Reshaping a nanobody against a tetratricopeptide repeat protein

A methionine lies at the heart of this site, on one of the target's helices, with leucines and aromatic rings nearby. The target is a tetratricopeptide repeat protein from an Armatimonadota bacterium, and the binder is a nanobody. All structures and binding changes here are computed, and none is measured.

Target sequence: MGAQPAREEMDARYARGVELRINGQYDEAIQILDSILEADPGHVQARHEKALALCYSGLFDESIAEFERVREEAPDFLQARNNLGLTYAMLGMNDEAKAEFQFVLARDPNNEVALKNIVYFQ

Starting nanobody: EVQLVESGGGLVQPGGSLRLSCTASGMISNNQIMGWYRQAPGNQRELAATIIFTGRTSYADSVKGRFTISRDKNTVYLQMNSLKPEDTAVYYCHLLATLGESELEMYWGQGTQVTVSS

Co-folded model of the target and the binder:
Amino acid sequence: MGAQPAREEMDARYARGVELRINGQYDEAIQILDSILEADPGHVQARHEKALALCYSGLFDESIAEFERVREEAPDFLQARNNLGLTYAMLGMNDEAKAEFQFVLARDPNNEVALKNIVYFQ
Amino acid sequence: EVQLVESGGGLVQPGGSLRLSCTASGMISNNQIMGWYRQAPGNQRELAATIIFTGRTSYADSVKGRFTISRDKNTVYLQMNSLKPEDTAVYYCHLLATLGESELEMYWGQGTQVTVSS
């Protein structure tokens, strides 16, 4: 259906967007991920990947905005919380970074990523 | 295993200059973001400067116009001019890995001491 593309097509777009990001083609990755988000604004994984592509491009303010939307829609997506924390750190927002790692540890006290990172933002 | 080795710290008079370097080794991508944090005694670490793989730079307000970050392949440099006693700190190189996974990874060096004293 045009308003709801077949799941296989959306999954294919997502996989291509991720591949483009991994290969360093950030502008192209963002374009494909945006096409997913236009059809499904609540596609949390696509928004998360867009935030990563923005971060890797050095567009930290824009990346944070997208990660914060991921946090609003899926507050217990702990991987995204850790990624948000490190992106805050790239702007020197140490209190915000620490708060994200603390949130992760409150949910998963053995989370290795949060345990590793929180020591640098005490 | 990514390792970061800083060098170039030391004792310098106010108004002087130092150049820090940090070399990354191990399994790293060309898409990493590198930079410098610093930590004065009794304070939290603070970001001083960053550089992304395209060469774009960013600076904390406290060092703008005095510090210049640059990069040559796996080595990042911090040229510090017009040094002030307030710049006294341990300077930590850091690297944010930007490849392969939906998960960011941050690596830190062990730090190099900069002391600005008359």

Numbering runs sequentially along each chain, without an antibody scheme. The methionine is the target's M90, touched by the nanobody's I33 in CDR1 and H94 and L96 in CDR3. The rest of CDR3 reaches across the target's Y56, N83 and L86, while framework residues meet its N94 and Y120. Every mutation is in the nanobody, and each candidate is built on and compared with the reference, the best design so far.

The first candidate is S58N/E103Q. S58 in CDR2 has no lasting contact, and E103 in CDR3 rests on the target's Q79. Its predicted affinity is higher, and it becomes the reference. N58 grazes the target's M90 and L91, while Q103 shifts to its V113. Removing a charge may help against this acidic target, but the two mutations cannot be separated.

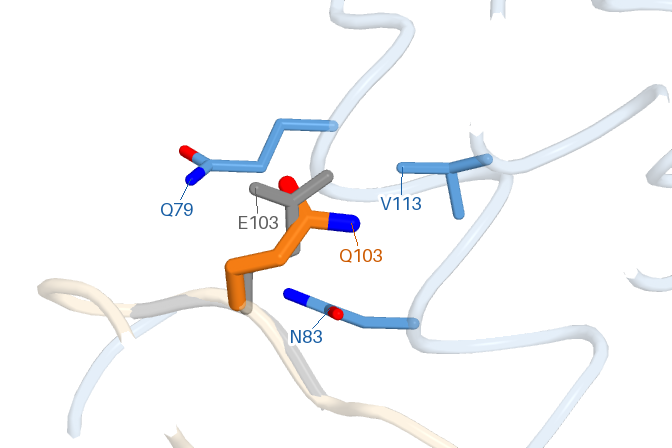
E103Q near the target's Q79, N83 and V113, with the old side chain gray, the new one orange and target residues blue. Throughout, dashed lines are the polar contacts of just the one model drawn; only those that persist from model to model count as bonds in the text.

N58F/E101M/S102I alters the lightly touching N58 and two CDR3 residues. E101 bonds through its backbone to the target's Q79, and S102 hydrogen-bonds to its R21, E49, Q79 and N83. The combination seems unfavorable to predicted binding. F58 gains the target's F60 and M101 makes little contact, while I102 lies against H48, L52 and Q79, keeping only the N83 bond. A branched hydrocarbon may suit this largely polar corner poorly.

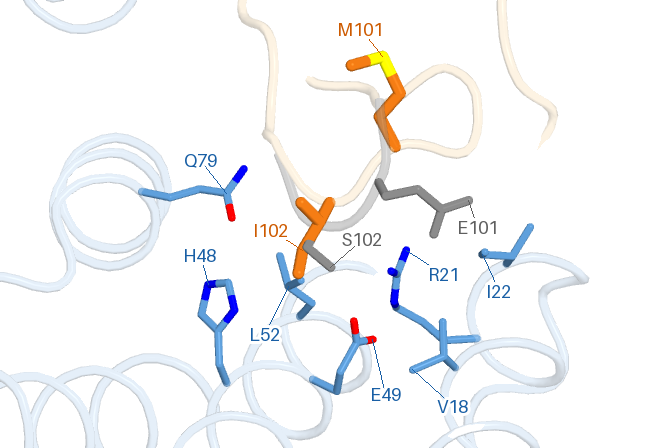
S102I and E101M near the target's R21, H48, E49, L52 and Q79.

L104N/M106F changes two CDR3 residues: L104 sits against the target's L52, Y56, N83 and L86, and M106 against its L86 and M90. The pair is predicted to impair binding. F106 broadens its contacts, but N104, despite a hydrogen bond to Y56, lets go of both leucines. An amide in a greasy pocket is the likelier cost.

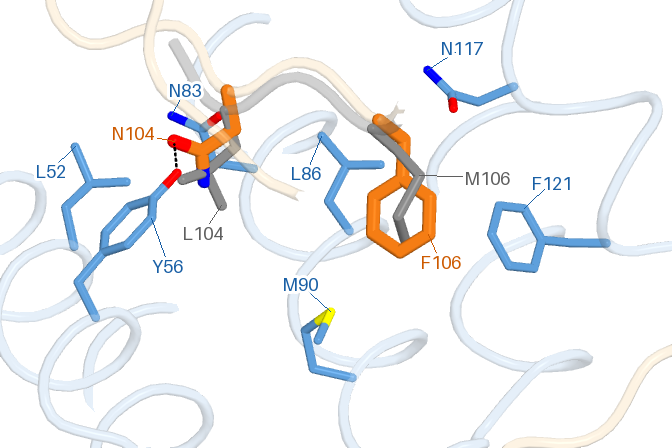
L104N and M106F among the target's L52, Y56, L86, M90 and F121.

E105D shortens a CDR3 side chain that forms a salt bridge with the target's K116. Modelled binding holds steady, so the reference stays. D105 keeps the bridge and adds a hydrogen bond to the target's N117, but two backbone bonds to Q79 disappear, perhaps offsetting the gain.

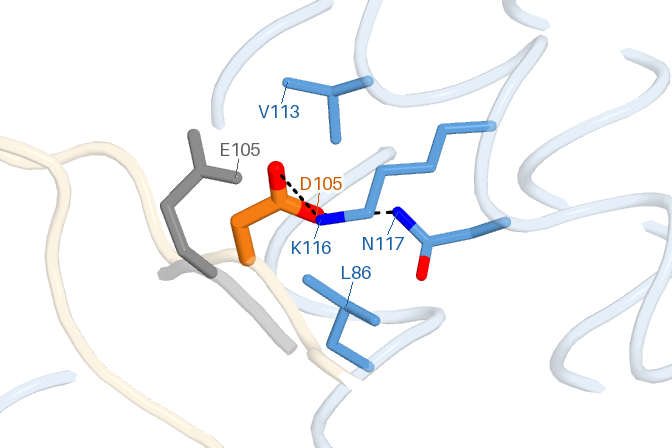
E105D beside the target's V113, K116 and N117.

N58Y/E105Y puts tyrosines in place of the asparagine near the target's L91 and the glutamate paired with its K116. Relative to the reference, it is expected to bind about the same. Y58 bonds to the target's G58 backbone and covers F60 and L91, while Y105 trades the salt bridge for contact with V113. Either these effects cancel or neither matters much.

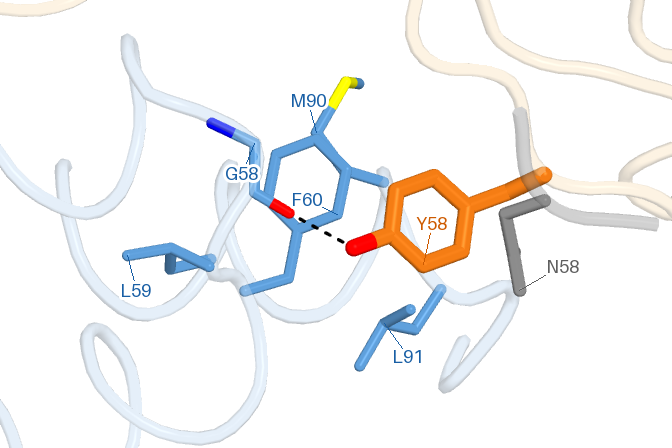
N58Y near the target's G58, F60 and L91.

E101G/S102G strips two side chains, including the serine that bonds to the target's R21 and E49; E101 binds Q79 only by its backbone. Predicted binding afterward is about the same, and neither mutation is kept. G101 still bonds to the target's Q79 and G102 to its N83. The serine hydroxyl looks dispensable, so the earlier setback with isoleucine probably involved more than its loss.

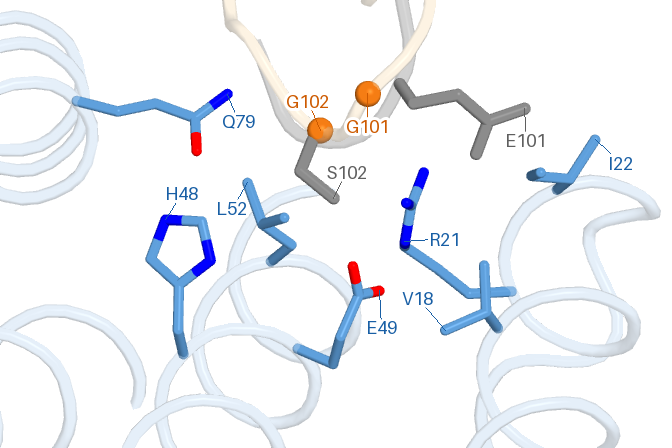
S102G and E101G near the target's R21, E49 and Q79.

L104M, on its own, replaces the leucine seated among the target's L52, Y56, N83 and L86. Computed affinity is higher, making this the new reference. M104 keeps those contacts and also reaches the target's C55 and F67. A longer, flexible, nonpolar chain apparently fills the pocket more completely.

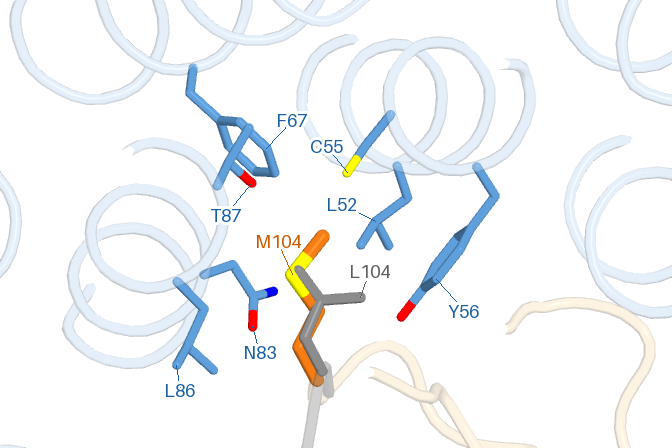
L104M among the target's L52, C55, Y56, F67 and L86.

In I33F/T98A, the outgoing isoleucine touches the target's C55, Y56, F60 and M90, and the CDR3 threonine hydrogen-bonds to its Y56. The pair appears strongly unfavorable to predicted binding. F33 touches the same residues, but A98 loses the hydrogen bonds, and the nanobody's N30 releases the target's N23 and Y26. The ring may crowd its spot, or the threonine may be missed.

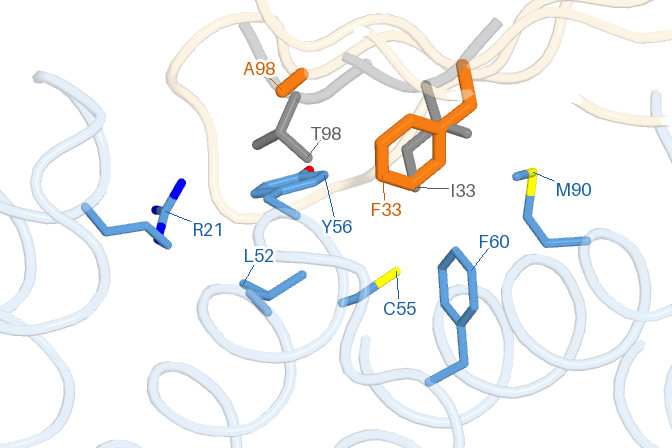
I33F and T98A near the target's C55, Y56, F60 and M90.

H94V/G100M/M104F changes three CDR3 residues: H94 on the target's M90, G100 just brushing its I22, and M104 in the pocket. Together they make little predicted difference and are set aside. V94 hardly reaches M90 and M100 finds no stable partner, but F104 retains all the methionine's contacts. The pocket seems to have room for a ring.

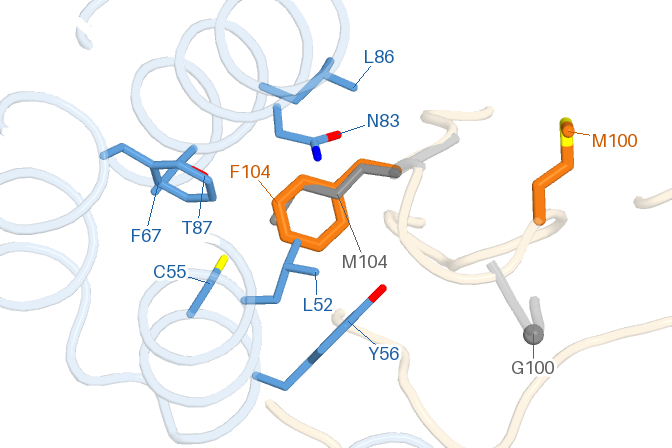
M104F and G100M, shown with the target's L52, C55, F67 and L86.

I33R/R56P replaces the isoleucine between the target's Y56 and M90, and a CDR2 arginine resting on the target's G58. Binding drops sharply in the model. R33 bonds to the target's Y56 backbone but loses C55, and P56 has no lasting contact. A charge against F60 and M90 is plausibly costly, though proline could also distort CDR2.

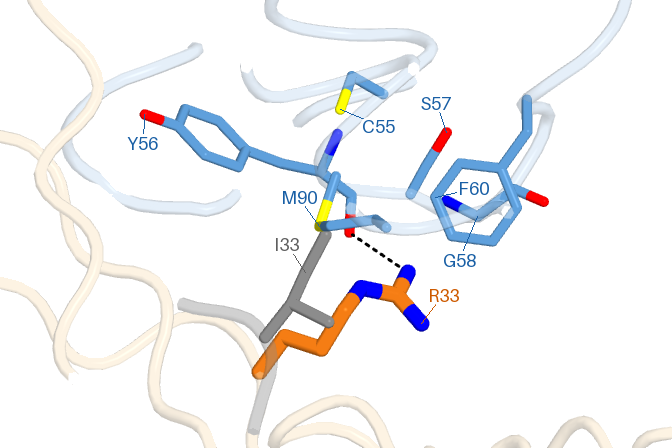
I33R near the target's C55, Y56, F60 and M90.

Q32N/E101G/M106L involves Q32 in CDR1, which skims the target's Y56; E101, now without a steady partner; and M106, on the target's L86 and M90. It is predicted to bind better than the reference and takes its place. N32 still only skims Y56, G101 bonds by its backbone to the target's R21, and L106 lies on its L86 and F121. The nanobody's T50 also meets M90. Leucine's fit or a more pliable loop could be responsible.

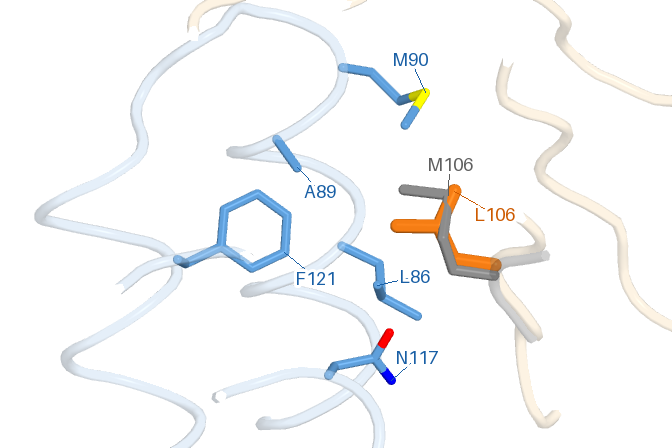
M106L among the target's L86, M90 and F121.

N31H/I33V changes two CDR1 residues, N31 on the target's Y26 and I33 on its C55, Y56, F60 and M90. Expected binding is about the same, leaving the reference in place. H31 moves to the target's G24, and V33 gives up only C55. Valine shares isoleucine's branching next to the backbone, which may preserve the fit.

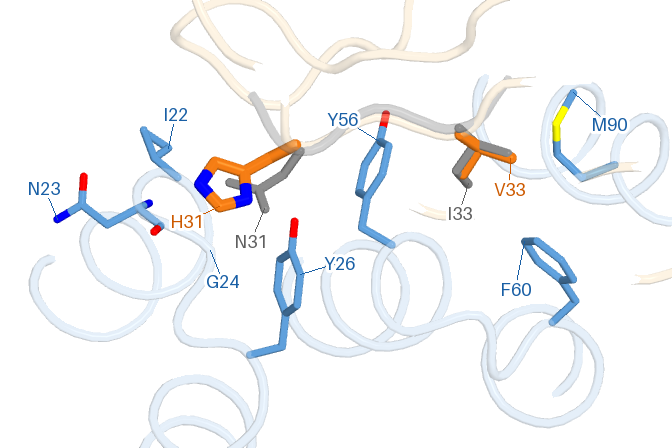
I33V and N31H near the target's G24, Y26, Y56, F60 and M90.

M104I swaps the methionine that extends to the target's C55 and F67. Predicted affinity is lower. I104 keeps the target's L52, N83 and L86 but loses C55 and F67, as leucine also failed to reach them. Since methionine and phenylalanine both get there, reach seems to matter as well as greasiness.

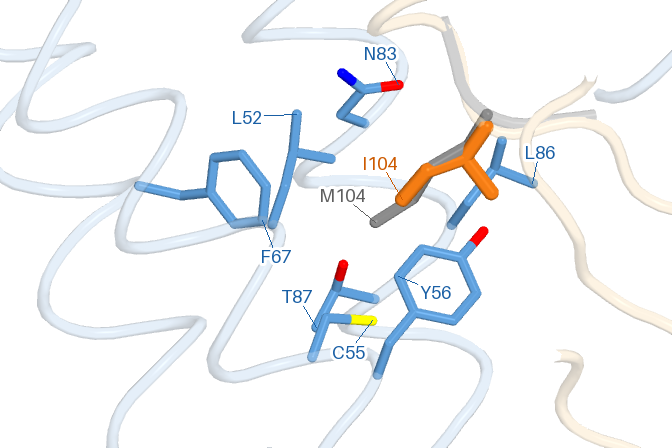
M104I among the target's L52, C55, F67 and L86.

I52L/L96I exchanges isomers at I52 in CDR2, on the target's S57 and G58, and at L96, on its L86 and M90. The exchange looks unfavorable to modelled binding. L52 of the nanobody trades G58 for F60, I96 loses L86, and the nanobody's I33 slips off C55 and F60. Shape apparently counts here even when size is unchanged.

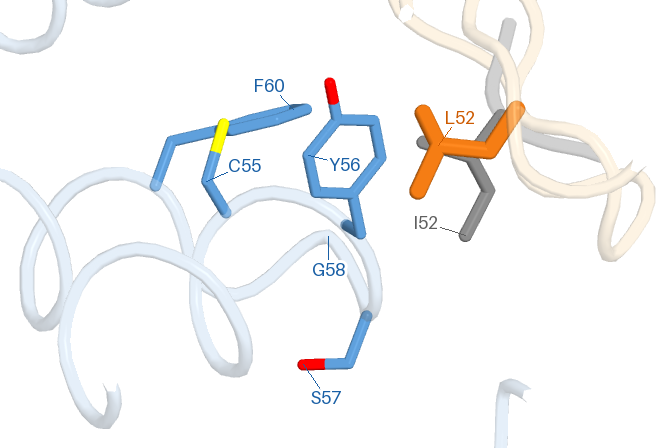
I52L near the target's S57, G58 and F60.

I33L/G101R/S102V revisits I33 on the target's hydrophobic patch, G101 bonded to its R21, and S102 bonded to R21, E49 and N83. The trio is predicted to impair binding severely. L33 loses C55, R101 only grazes the like-charged R21, and V102 lies on H48, L52 and Q79 as isoleucine did. Valine at 33 also lost C55 without evident harm, so leucine's shape or the CDR3 mutations are likelier causes.

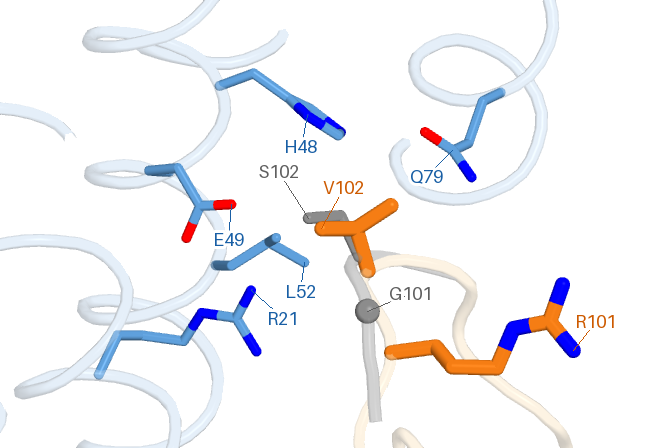
S102V and G101R near the target's R21, H48, E49, L52 and Q79.

R56S/N58Q alters CDR2, where R56 rests on the target's G58 and N58 brushes its M90 and L91. Computed binding holds steady, and the pair is not kept. S56 loses contact while Q58 settles on the target's F60 and L91. The nanobody's arginine appears expendable, which points the earlier I33R/R56P loss toward what was introduced.

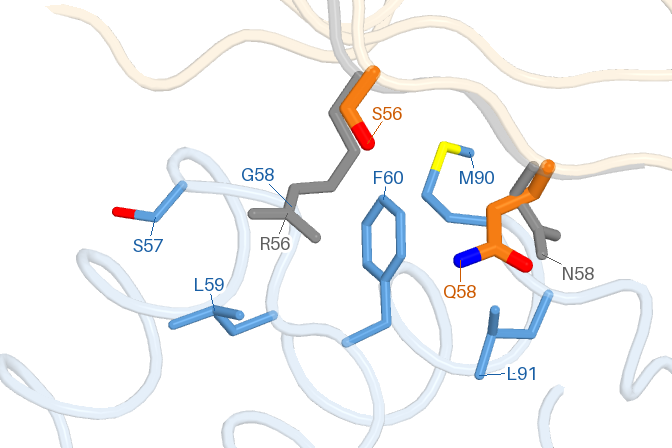
N58Q and R56S near the target's G58, F60 and L91.

A97D adds a charge at a CDR3 alanine that only just meets the target's Y56. It is expected to bind about as well as the reference, which stands. The backbones of D97 and L96 now bond to Y56, while the nanobody's T98 switches from Y56 to the target's R21. The bonds seem to be redistributed without net gain.

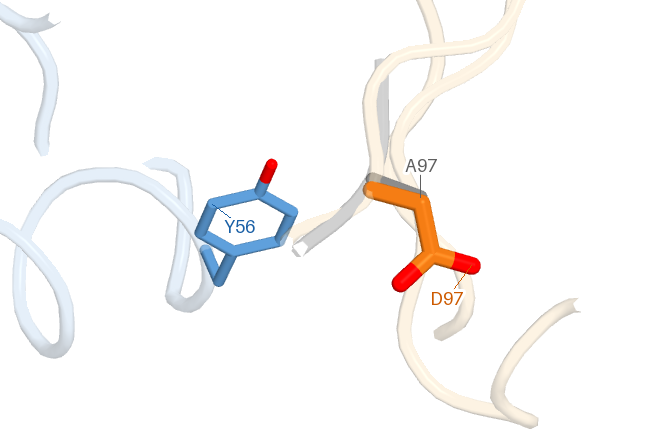
A97D beside the target's Y56.

N58T/G101S/S102D changes the asparagine near the target's L91, the glycine bonded to its R21, and the serine bonded to R21, E49 and N83. Predicted binding is again about the same. T58 makes only faint contact, and S101 keeps the R21 bond. D102 sits near the like-charged E49, but its new bonds to the target's Q79 may compensate.

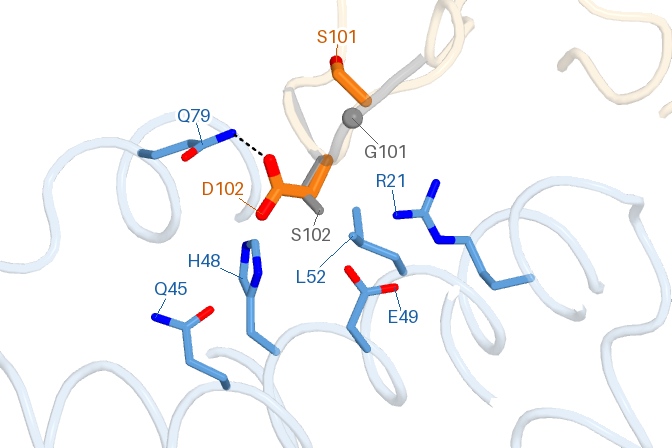
S102D and G101S near the target's R21, H48, E49 and Q79.

The best design overall carries Q32N/S58N/E101G/E103Q/L104M/M106L. It is predicted to bind far better than the start, with a confidently modelled interface.

Final nanobody: EVQLVESGGGLVQPGGSLRLSCTASGMISNNNIMGWYRQAPGNQRELAATIIFTGRTNYADSVKGRFTISRDKNTVYLQMNSLKPEDTAVYYCHLLATLGGSQMELYWGQGTQVTVSS

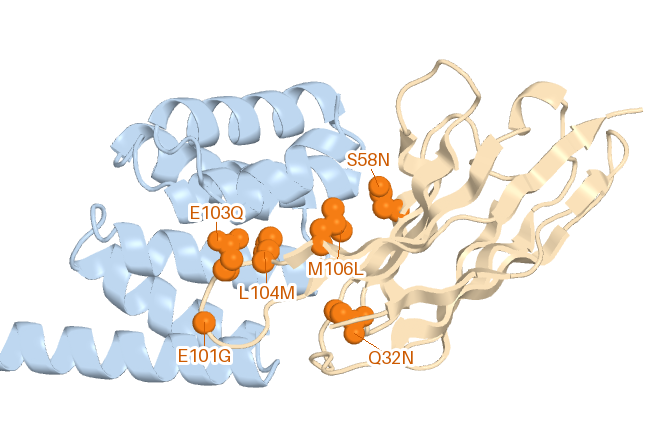
The final complex, with the target pale blue, the nanobody pale orange and side chains that differ from the start as orange spheres.

The predictions favor a binder that fills this target's hydrophobic surfaces with well-matched shapes. The clearest case is nanobody position 104, which wants a long nonpolar side chain reaching the target's C55 and F67: methionine, or possibly phenylalanine. Around the target's G58, F60, L86 and M90, they favor isoleucine or valine at 33, isoleucine at 52 and leucines at 96 and 106, though that evidence comes from combined mutations.

The modelled interface also retains hydrogen bonds from T98 to the target's Y56, from the backbones of 102 and 104 to its N83, and from framework residues Y37 and R45 to its N94. Position 102 suits a small or polar residue, while 58 and 105 tolerate variety. The predictions argue against isoleucine at 104 and, less directly, against asparagine there, branched hydrophobic residues at 102, and phenylalanine, arginine or leucine at 33.